# Fitting a nanobody to the charged face of a four-helix bundle

This site asks a binder to handle charge and hydrophobic surface together. It lies on the helices of a four-helix bundle protein from Terrabacteria group bacterium ANGP1, where aspartates, glutamates and arginines sit among aromatic and aliphatic side chains. Covering the nonpolar patches also takes water away from their charged neighbors, which then need new partners.

Target sequence: MESMDLVEQVYQASRTFPRREDFGLTSQMRRAAVSVSANIAEGCGRYHTREFIQFLYTSRGSLFELMTLLDLSARLKYLADTEYMVLREKCEGILAGLSALLRSLEARIR

Starting nanobody (VHH): QVQLVESGGGLVQAEGSLRLSCLVSGDGFDIYSWGWYRQAPGKQREFVARISMNGVTVYADSVRGRFTISKDNSKKTLYLQMGSLQPEDTAVYYCRLIASSRYWGQGTQVTVSS

Folding the sequences together gives this model.
Amino acid sequence: MESMDLVEQVYQASRTFPRREDFGLTSQMRRAAVSVSANIAEGCGRYHTREFIQFLYTSRGSLFELMTLLDLSARLKYLADTEYMVLREKCEGILAGLSALLRSLEARIR
Amino acid sequence: QVQLVESGGGLVQAEGSLRLSCLVSGDGFDIYSWGWYRQAPGKQREFVARISMNGVTVYADSVRGRFTISKDNSKKTLYLQMGSLQPEDTAVYYCRLIASSRYWGQGTQVTVSS
Repeated sequence: MESMDLVEQVYQASRTFPRREDFGLTSQMRRAAVSVSANIAEGCGRYHTREFIQFLYTSRGSLFELMTLLDLSARLKYLADTEYMVLREKCEGILAGLSALLRSLEARIR
Repeated sequence: QVQLVESGGGLVQAEGSLRLSCLVSGDGFDIYSWGWYRQAPGKQREFVARISMNGVTVYADSVRGRFTISKDNSKKTLYLQMGSLQPEDTAVYYCRLIASSRYWGQGTQVTVSS
């Protein structure tokens, strides 16, 4: 649920990005955001804990990519400070949740 | 778990400078965003500054241009360099993990005399 809210907010915030970014930063950000949610969902559909863990790591990688692109967007002044802070905080909340889940799942297989 | 310990507060004359430090223990110092908040007597706690993984900073308007937030990942330490201090900057200063309301330091008192 939190990751779907993130996707919506990334789409909304990037609507005002310059048109020259349609196939650059805008596209990359949206793809990374969708990947966060999609990989969590696909991992939840797996039977084996080891498979679930792999999808969660992929989701976390996409989240790091998204956070980097948010930082870049702020430096380029494409995002207002308030928009940037909200999106960054949501990403970090999801990161904390993913990291806690991964620690728990890895403890179960070792 | 994350622990934060602020230091560097004290009494300083107006127009003076002070550097606050916040030592962070626990995971993720280099990944998460960290910040400073302050609380003046009789007022609510207010945002001062924050810094992200890649060094992106945001400042409250009241301190922009006077305060500088920075961090040293190798020492797991967050800094607030405060310049051109005024009596209205008098407050207890707290460091914080931005994404979580649970992780605050104990605070360090900054008092700016006229």

All structures and effects on binding described here come from computation, with nothing measured. Residues are numbered sequentially along each chain, not by an antibody scheme. Target residues are identified as such, and all others belong to the binder. Each design is made from the running best, initially the starting nanobody, and compared with it.

## The CDR2 loop and its neighbors

The sequence containing S52Y/N54Y is predicted to bind the target far more loosely. In the starting CDR2, S52 hydrogen-bonds to target D71 and Y84, while N54 bonds to target D71 and has a backbone hydrogen bond with target R75. The variant has no reliable modelled pose. Two aromatic rings may be too much for this compact polar network, though their effects cannot be separated.

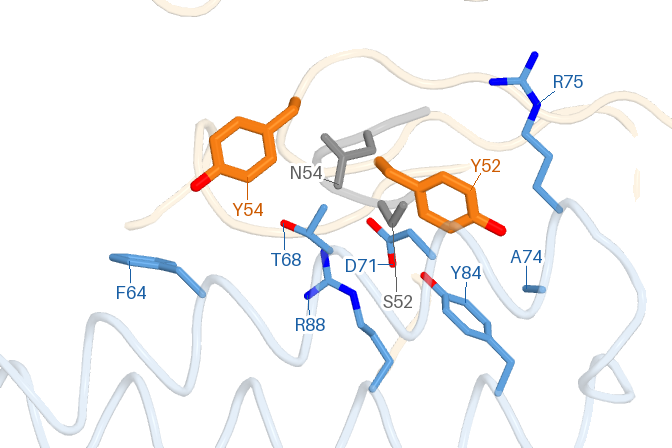
S52Y/N54Y near target D71, R75 and Y84, with old side chains in gray, new ones in orange and target residues in blue. In every panel, a dashed line is a polar contact in that particular model; the text counts only contacts that most of the models share.

With S33R/V56M in place, predicted binding is much weaker than for the running best. S33 in CDR1 makes both side-chain and backbone hydrogen bonds with target E92, and V56 in CDR2 rests against target D71, R75 and Y84. Arginine could pair with a glutamate in principle, but it may be too long for a spot that serine already reaches. No dependable complex emerges to test that idea.

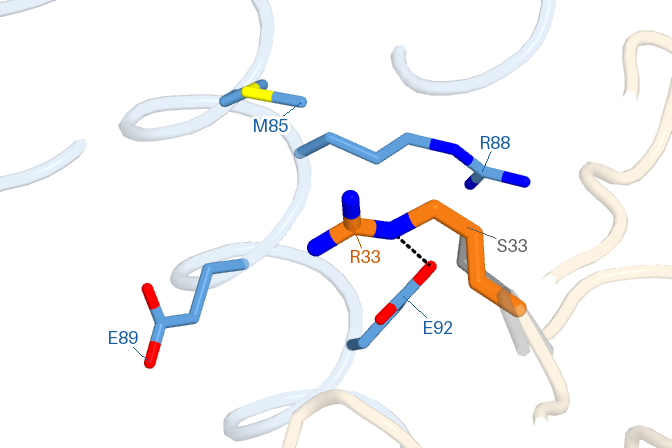
S33R beside target R88, E89 and E92.

Judged against the running best, the R50Y/V56G variant's modelled hold on the target is far looser. R50 in CDR2 forms a salt bridge with target E89 and lies against target M85. Tyrosine cannot supply the charge, and glycine removes the side chain with which V56 packs. The variant cannot be placed with confidence, and either loss could be responsible.

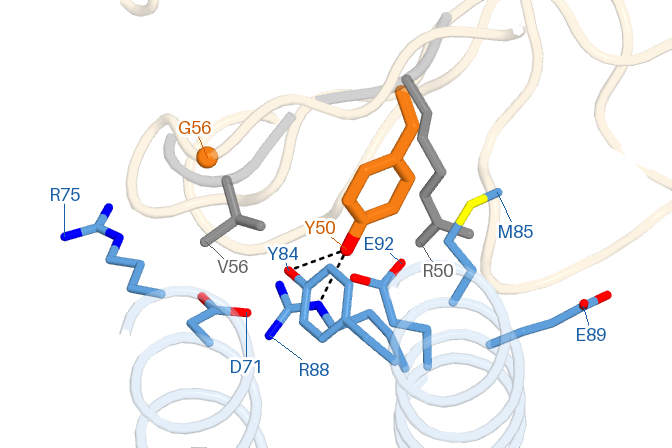
R50Y/V56G with target D71, Y84, M85 and E89.

For the Y32D/R50H variant, we'd expect binding to be weaker than the running best's. Y32 in CDR1 covers target E92 and L95, whereas D32 keeps no lasting contact, perhaps because it is short and shares the glutamate's charge. H50 gives up the salt bridge but hydrogen-bonds to target Y84 and stays against target M85. R96 now pairs with target E89 and F47 meets target M85, while S52 loses its bond to target Y84 and I98 leaves target E89. The new contacts apparently fall short of replacing the old.

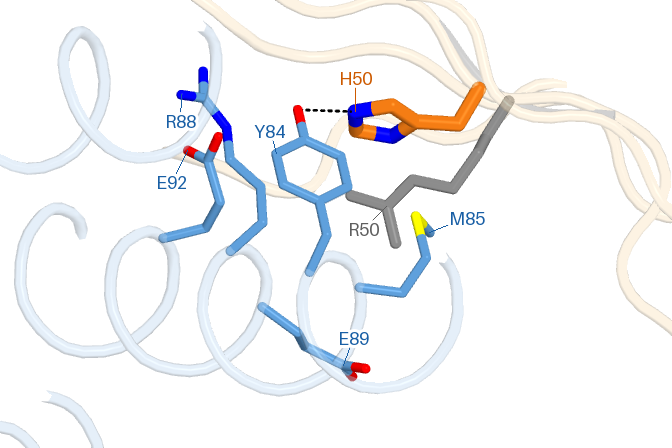
R50H among target Y84, M85 and E89.

## The edges of the interface

V58F/A99N is evaluated for its effect on binding, and the prediction is strongly unfavorable. V58 in CDR2 fits against target D81, Y84 and M85, and A99 in CDR3 touches target E92. Both replacements add volume where a small side chain already makes contact. Crowding is plausible, although there is no trustworthy pose to show it.

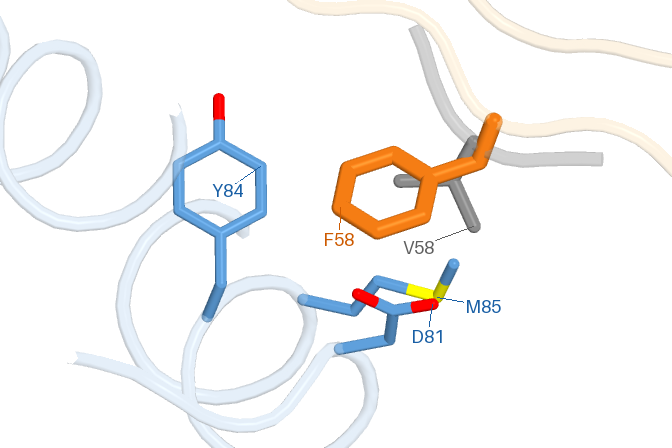
V58F next to target D81, Y84 and M85.

The sequence containing I31D/V56Q is computed to bind much more loosely. I31 in CDR1 lies against target F64, a nonpolar pairing that a carboxylate would imitate poorly. Glutamine also puts a longer, flexible polar group in place of the compact V56. The variant's own contacts are too uncertain to describe.

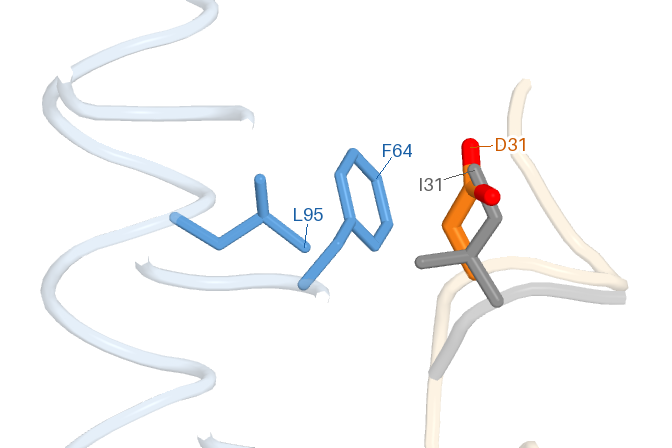
I31D laid onto the earlier design's pose, with target F64 and L95.

## The CDR2 tip and the flanking loops

With N54Y/G55R in place, predicted binding is stronger than for the running best. Y54 gives up asparagine's side-chain bond to target D71, but it packs against target T68 and D71 and hydrogen-bonds to the threonine. Its backbone hydrogen bond shifts from target R75 to target D71. G55 only grazes target R75, and R55 has no persistent partner. Nearby, V56 gains target A74 and V58 loses target Y84. The contacts point toward the tyrosine, but added positive charge near an acidic surface could also help. Both replacements carry forward in the new running best.

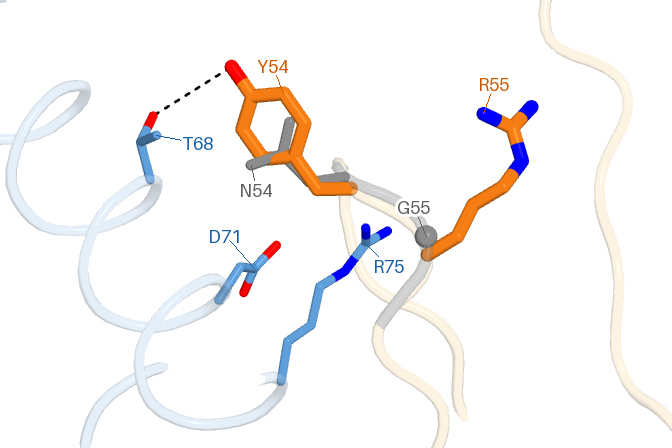
N54Y/G55R with target T68, D71 and R75.

Judged against this running best, the V56H/A99R variant's predicted hold is looser. H56 meets the same target residues as valine, and R99 touches target E92 without forming a salt bridge. Packing grows at Y32, M53 and V58, but hydrogen bonds disappear: S52 to target Y84, and the backbone bonds of I31 with target R88 and Y54 with target D71. The larger side chains may nudge the loops out of position.

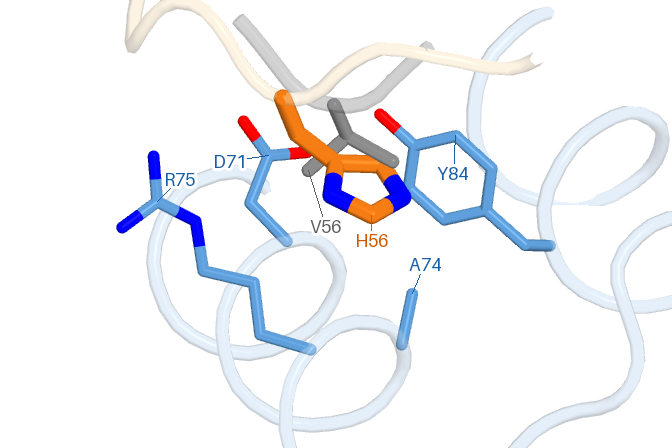
V56H against target D71, A74, R75 and Y84.

For the V56S/A99I variant, we'd expect weaker binding than the running best's. S56 gains a hydrogen bond to target D71 but lacks valine's reach to target A74, R75 and Y84. I99 adds target E89 to its contact with target E92, placing more hydrocarbon against carboxylates. The changes elsewhere match those of the previous design, and the new polar bond seems insufficient to offset the losses.

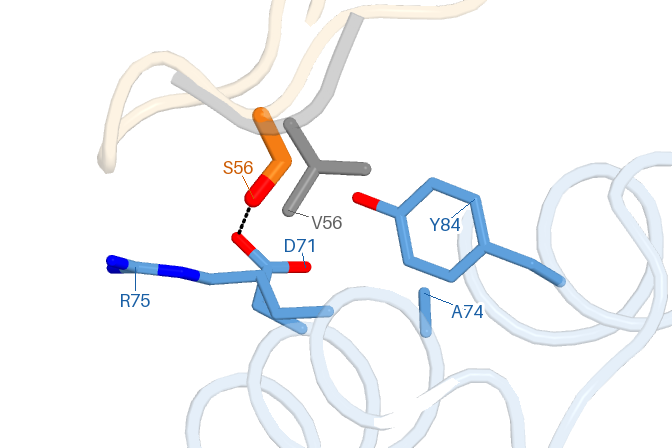
V56S with target D71, A74, R75 and Y84.

For Y32L/Y54F, the computed effect on binding is unfavorable. L32 still touches target E92 but no longer reaches target L95. F54 preserves the ring's packing and adds a backbone bond with target R75, yet without a hydroxyl it cannot hydrogen-bond to target T68. Either loss may account for the result.

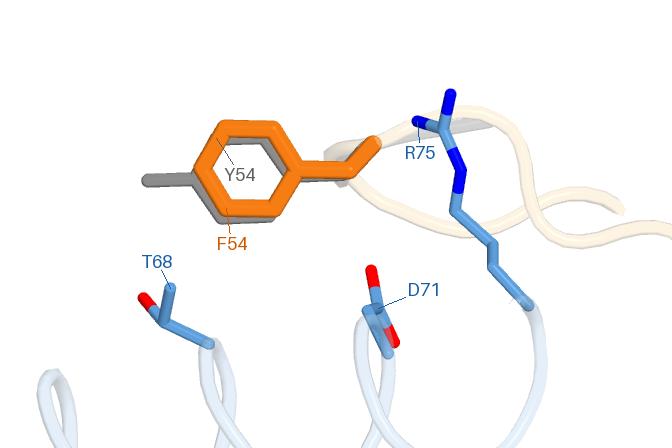
Y54F beside target T68, D71 and R75.

The sequence containing S52W/Y54K is predicted to bind far more loosely. Tryptophan replaces the small hydroxyl group that links target D71 and Y84, and lysine removes the ring lying on target T68. No convincing pose is found. As with S52Y, bulk at position 52 is a likely problem, whatever attraction lysine might have for target D71.

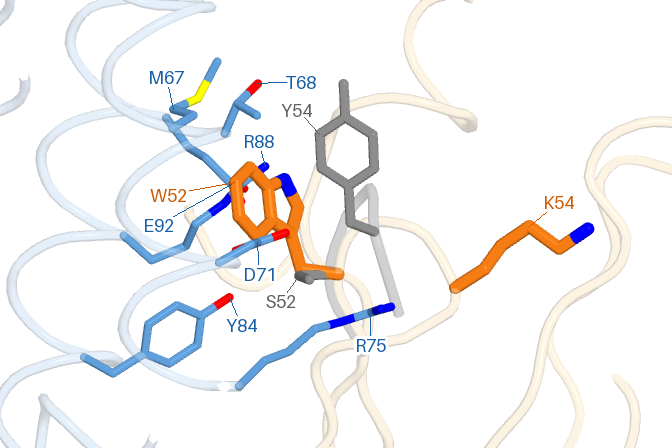
S52W/Y54K laid onto the earlier design's pose, near target T68, D71 and Y84.

With M53W/Y54N in place, modelled binding is much weaker than for the running best. M53 only brushes target T68, D71 and R88, but light contact need not mean room for an indole ring. Restoring N54 also removes the tyrosine that engages target T68. The binder's placement becomes uncertain, so the cause remains open.

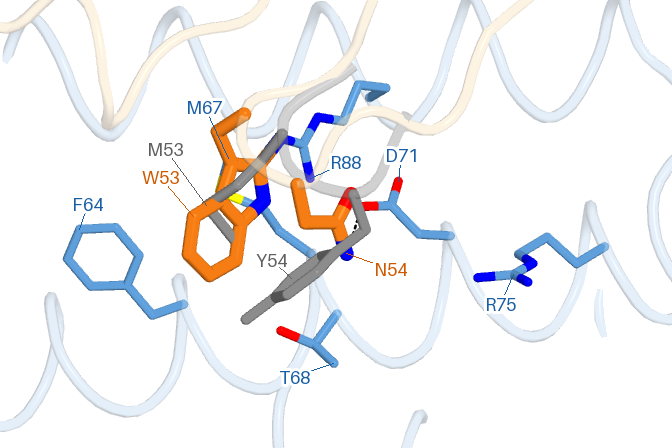
M53W/Y54N among target F64, T68, D71 and R88.

Judged against the running best, the Y54T/V56T variant's predicted hold is firmer. T54 leaves target T68 and recovers the pattern of the original asparagine, with a side-chain bond to target D71 and a backbone bond with target R75. T56 is shaped like valine and still packs against target D71 and Y84, while adding a hydrogen bond to target R75. Threonine's combination of methyl and hydroxyl seems well suited to this partly charged patch.

Elsewhere, M53 settles against target F64, V58 regains target Y84, and framework R64 forms a salt bridge with target D81. The bonds from I31 to target R88 and from S52 to target Y84 are lost, which suggests that neither is essential. This design becomes the running best, with R55 retained.

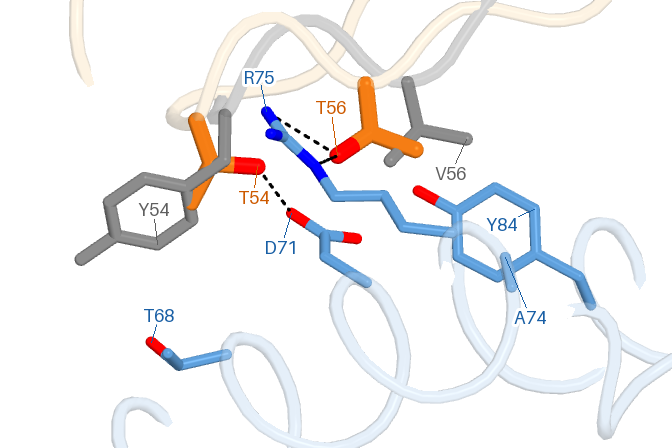
Y54T/V56T with target T68, D71, R75 and Y84.

## CDR1 and CDR2 across the helical face

For the I31V/T54D variant, we'd expect binding to be far weaker than the running best's. Valine shortens the side chain that touches target F64. Aspartate swaps the hydroxyl bonded to target D71 for a second negative charge. Repulsion is a reasonable inference, though the variant yields no reliable structure of the complex.

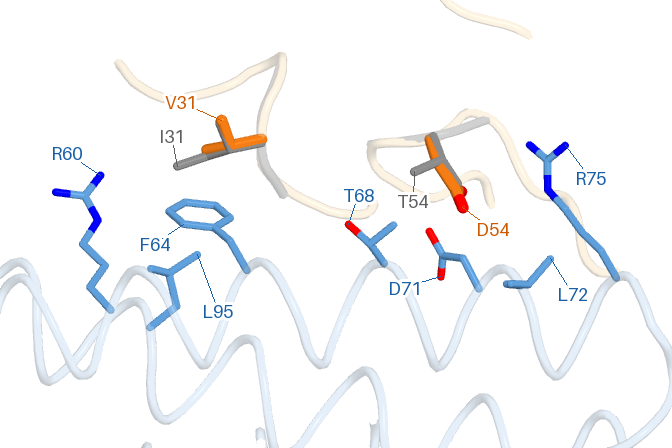
I31V/T54D laid onto the earlier design's pose, with target F64, D71 and R75.

Y32W/M53Q is evaluated for its effect on binding, and the prediction is neutral. W32 keeps tyrosine's contacts with target E92 and L95 and extends to target A96. Q53 only skims target F64 and R88, giving up methionine's packing on the phenylalanine. A gain and a loss may cancel, or both may be minor. Neither replacement is carried forward.

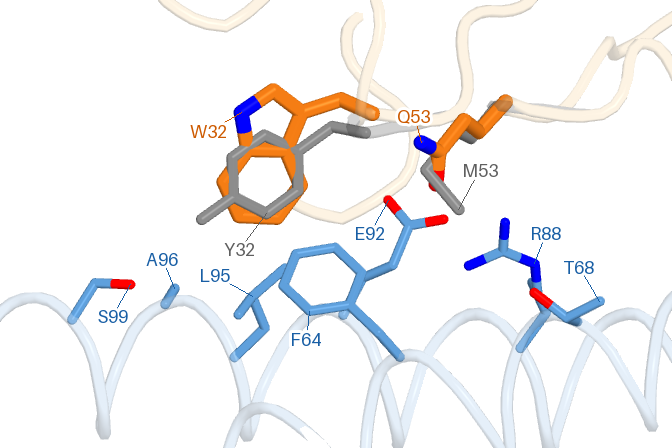
Y32W/M53Q near target F64, E92, L95 and A96.

The sequence containing S33G/T54S is expected to bind more loosely. G33 retains only the backbone bond with target E92. S54 keeps threonine's hydrogen bonds but, lacking the methyl, stops packing against target D71. In addition, R50 trades its salt bridge with target E89 for contact with target R88, and Y32 exchanges target E92 for target A96. Even small deletions appear to disturb neighboring contacts.

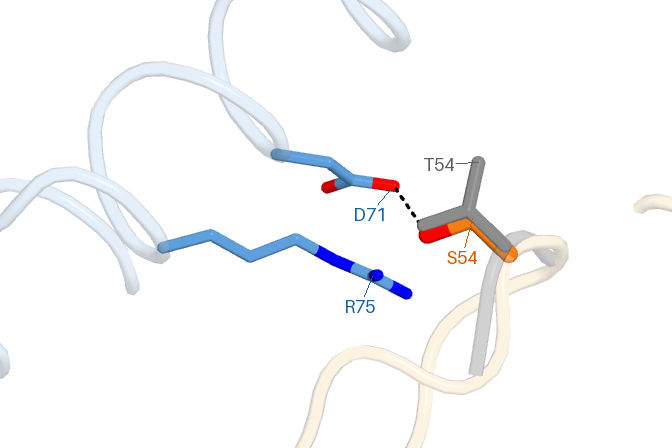
T54S beside target D71 and R75.

With M53W/T54N in place, predicted binding is far weaker than for the running best, and the binder shifts on the target. W53 leaves target F64 to lie against target D71 and R88 and hydrogen-bond to target Y84. N54 has no stable contact, S52 and T56 both lose target D71, and R50 loses target M85, although I31 and Y32 gain contacts. The indole seems to find room at the expense of the CDR2 network, which may also explain M53W/Y54N.

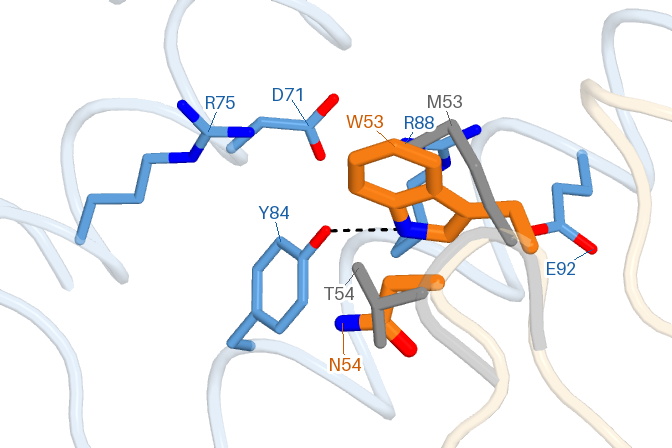
M53W/T54N with target D71, Y84 and R88, the old binder laid onto the new pose.

Judged against the running best, the S33H/R50N variant's computed hold is much looser. The replacements remove the hydroxyl bonded to target E92 and the positive charge paired with target E89. No credible pose results, plausibly because both glutamates lose a side-chain partner at once.

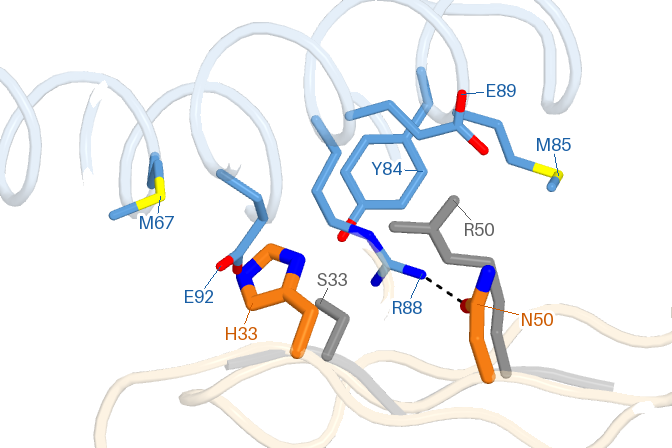
S33H/R50N near target M85, E89 and E92.

For the S33D/S52E variant, we'd expect much weaker binding than the running best's. S33 and S52 hydrogen-bond to target E92 and D71, respectively. The replacements would each set a carboxylate against another carboxylate, so repulsion is the likely explanation, though the modelled placement is too uncertain to confirm it.

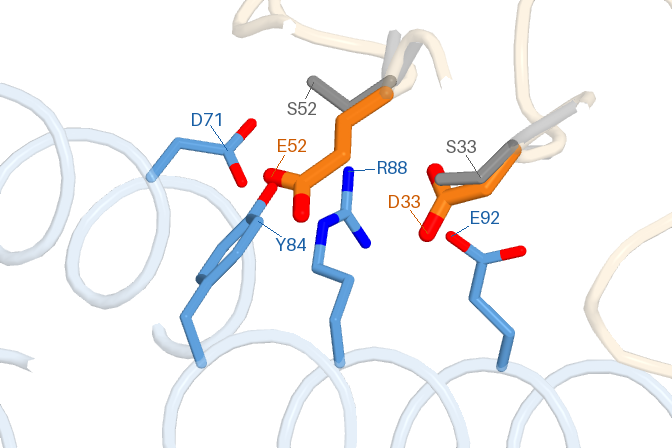
S33D/S52E laid onto the earlier design's pose, with target D71, Y84, R88 and E92.

## The interface as a whole

The overall best is the design produced by Y54T/V56T, which differs from the starting nanobody by N54T/G55R/V56T. It is predicted to bind far better than the start, with moderate confidence in the modelled interface.

Final sequence: QVQLVESGGGLVQAEGSLRLSCLVSGDGFDIYSWGWYRQAPGKQREFVARISMTRTTVYADSVRGRFTISKDNSKKTLYLQMGSLQPEDTAVYYCRLIASSRYWGQGTQVTVSS

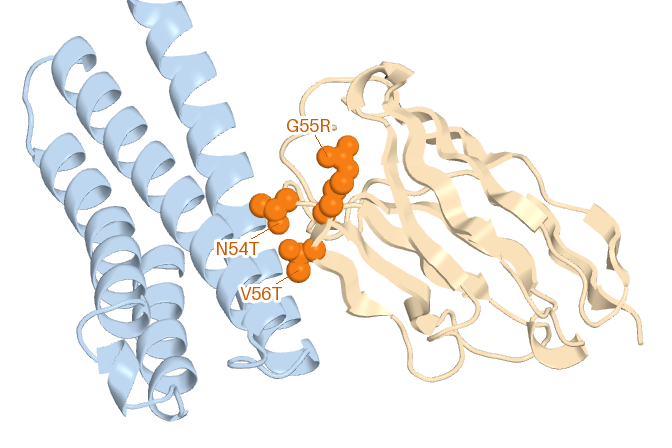
The whole final complex, with the target in pale blue, the binder in pale orange and side chains that differ from the start as orange spheres.

Because every design changes a pair of residues, preferences at single positions are inferences. The predictions favor compact hydroxyl-bearing side chains around target D71 and R75: serine at 52, and threonine at 54 and 56. Tyrosine is also accommodated at 54, where it reaches target T68. They favor keeping a partner for each acidic group further along the site, with S33 at target E92, R50 at target E89 and R64 at target D81. R55 belongs to the best design but has no clear contact role.

Around these polar contacts, the favored design keeps nonpolar packing, with I31 and M53 on target F64, F47 and V58 on target M85, and an aromatic residue at 32 on target L95, where tryptophan appears tolerable. In CDR3, I98 and A99 rest against the target's glutamates, and no design that enlarges 99 improves. The predictions argue against bulky residues at 33 and 52, tryptophan at 53, changing the size of the branched side chain at 56, removing the charge at 50, and placing acidic side chains opposite target D71 or E92.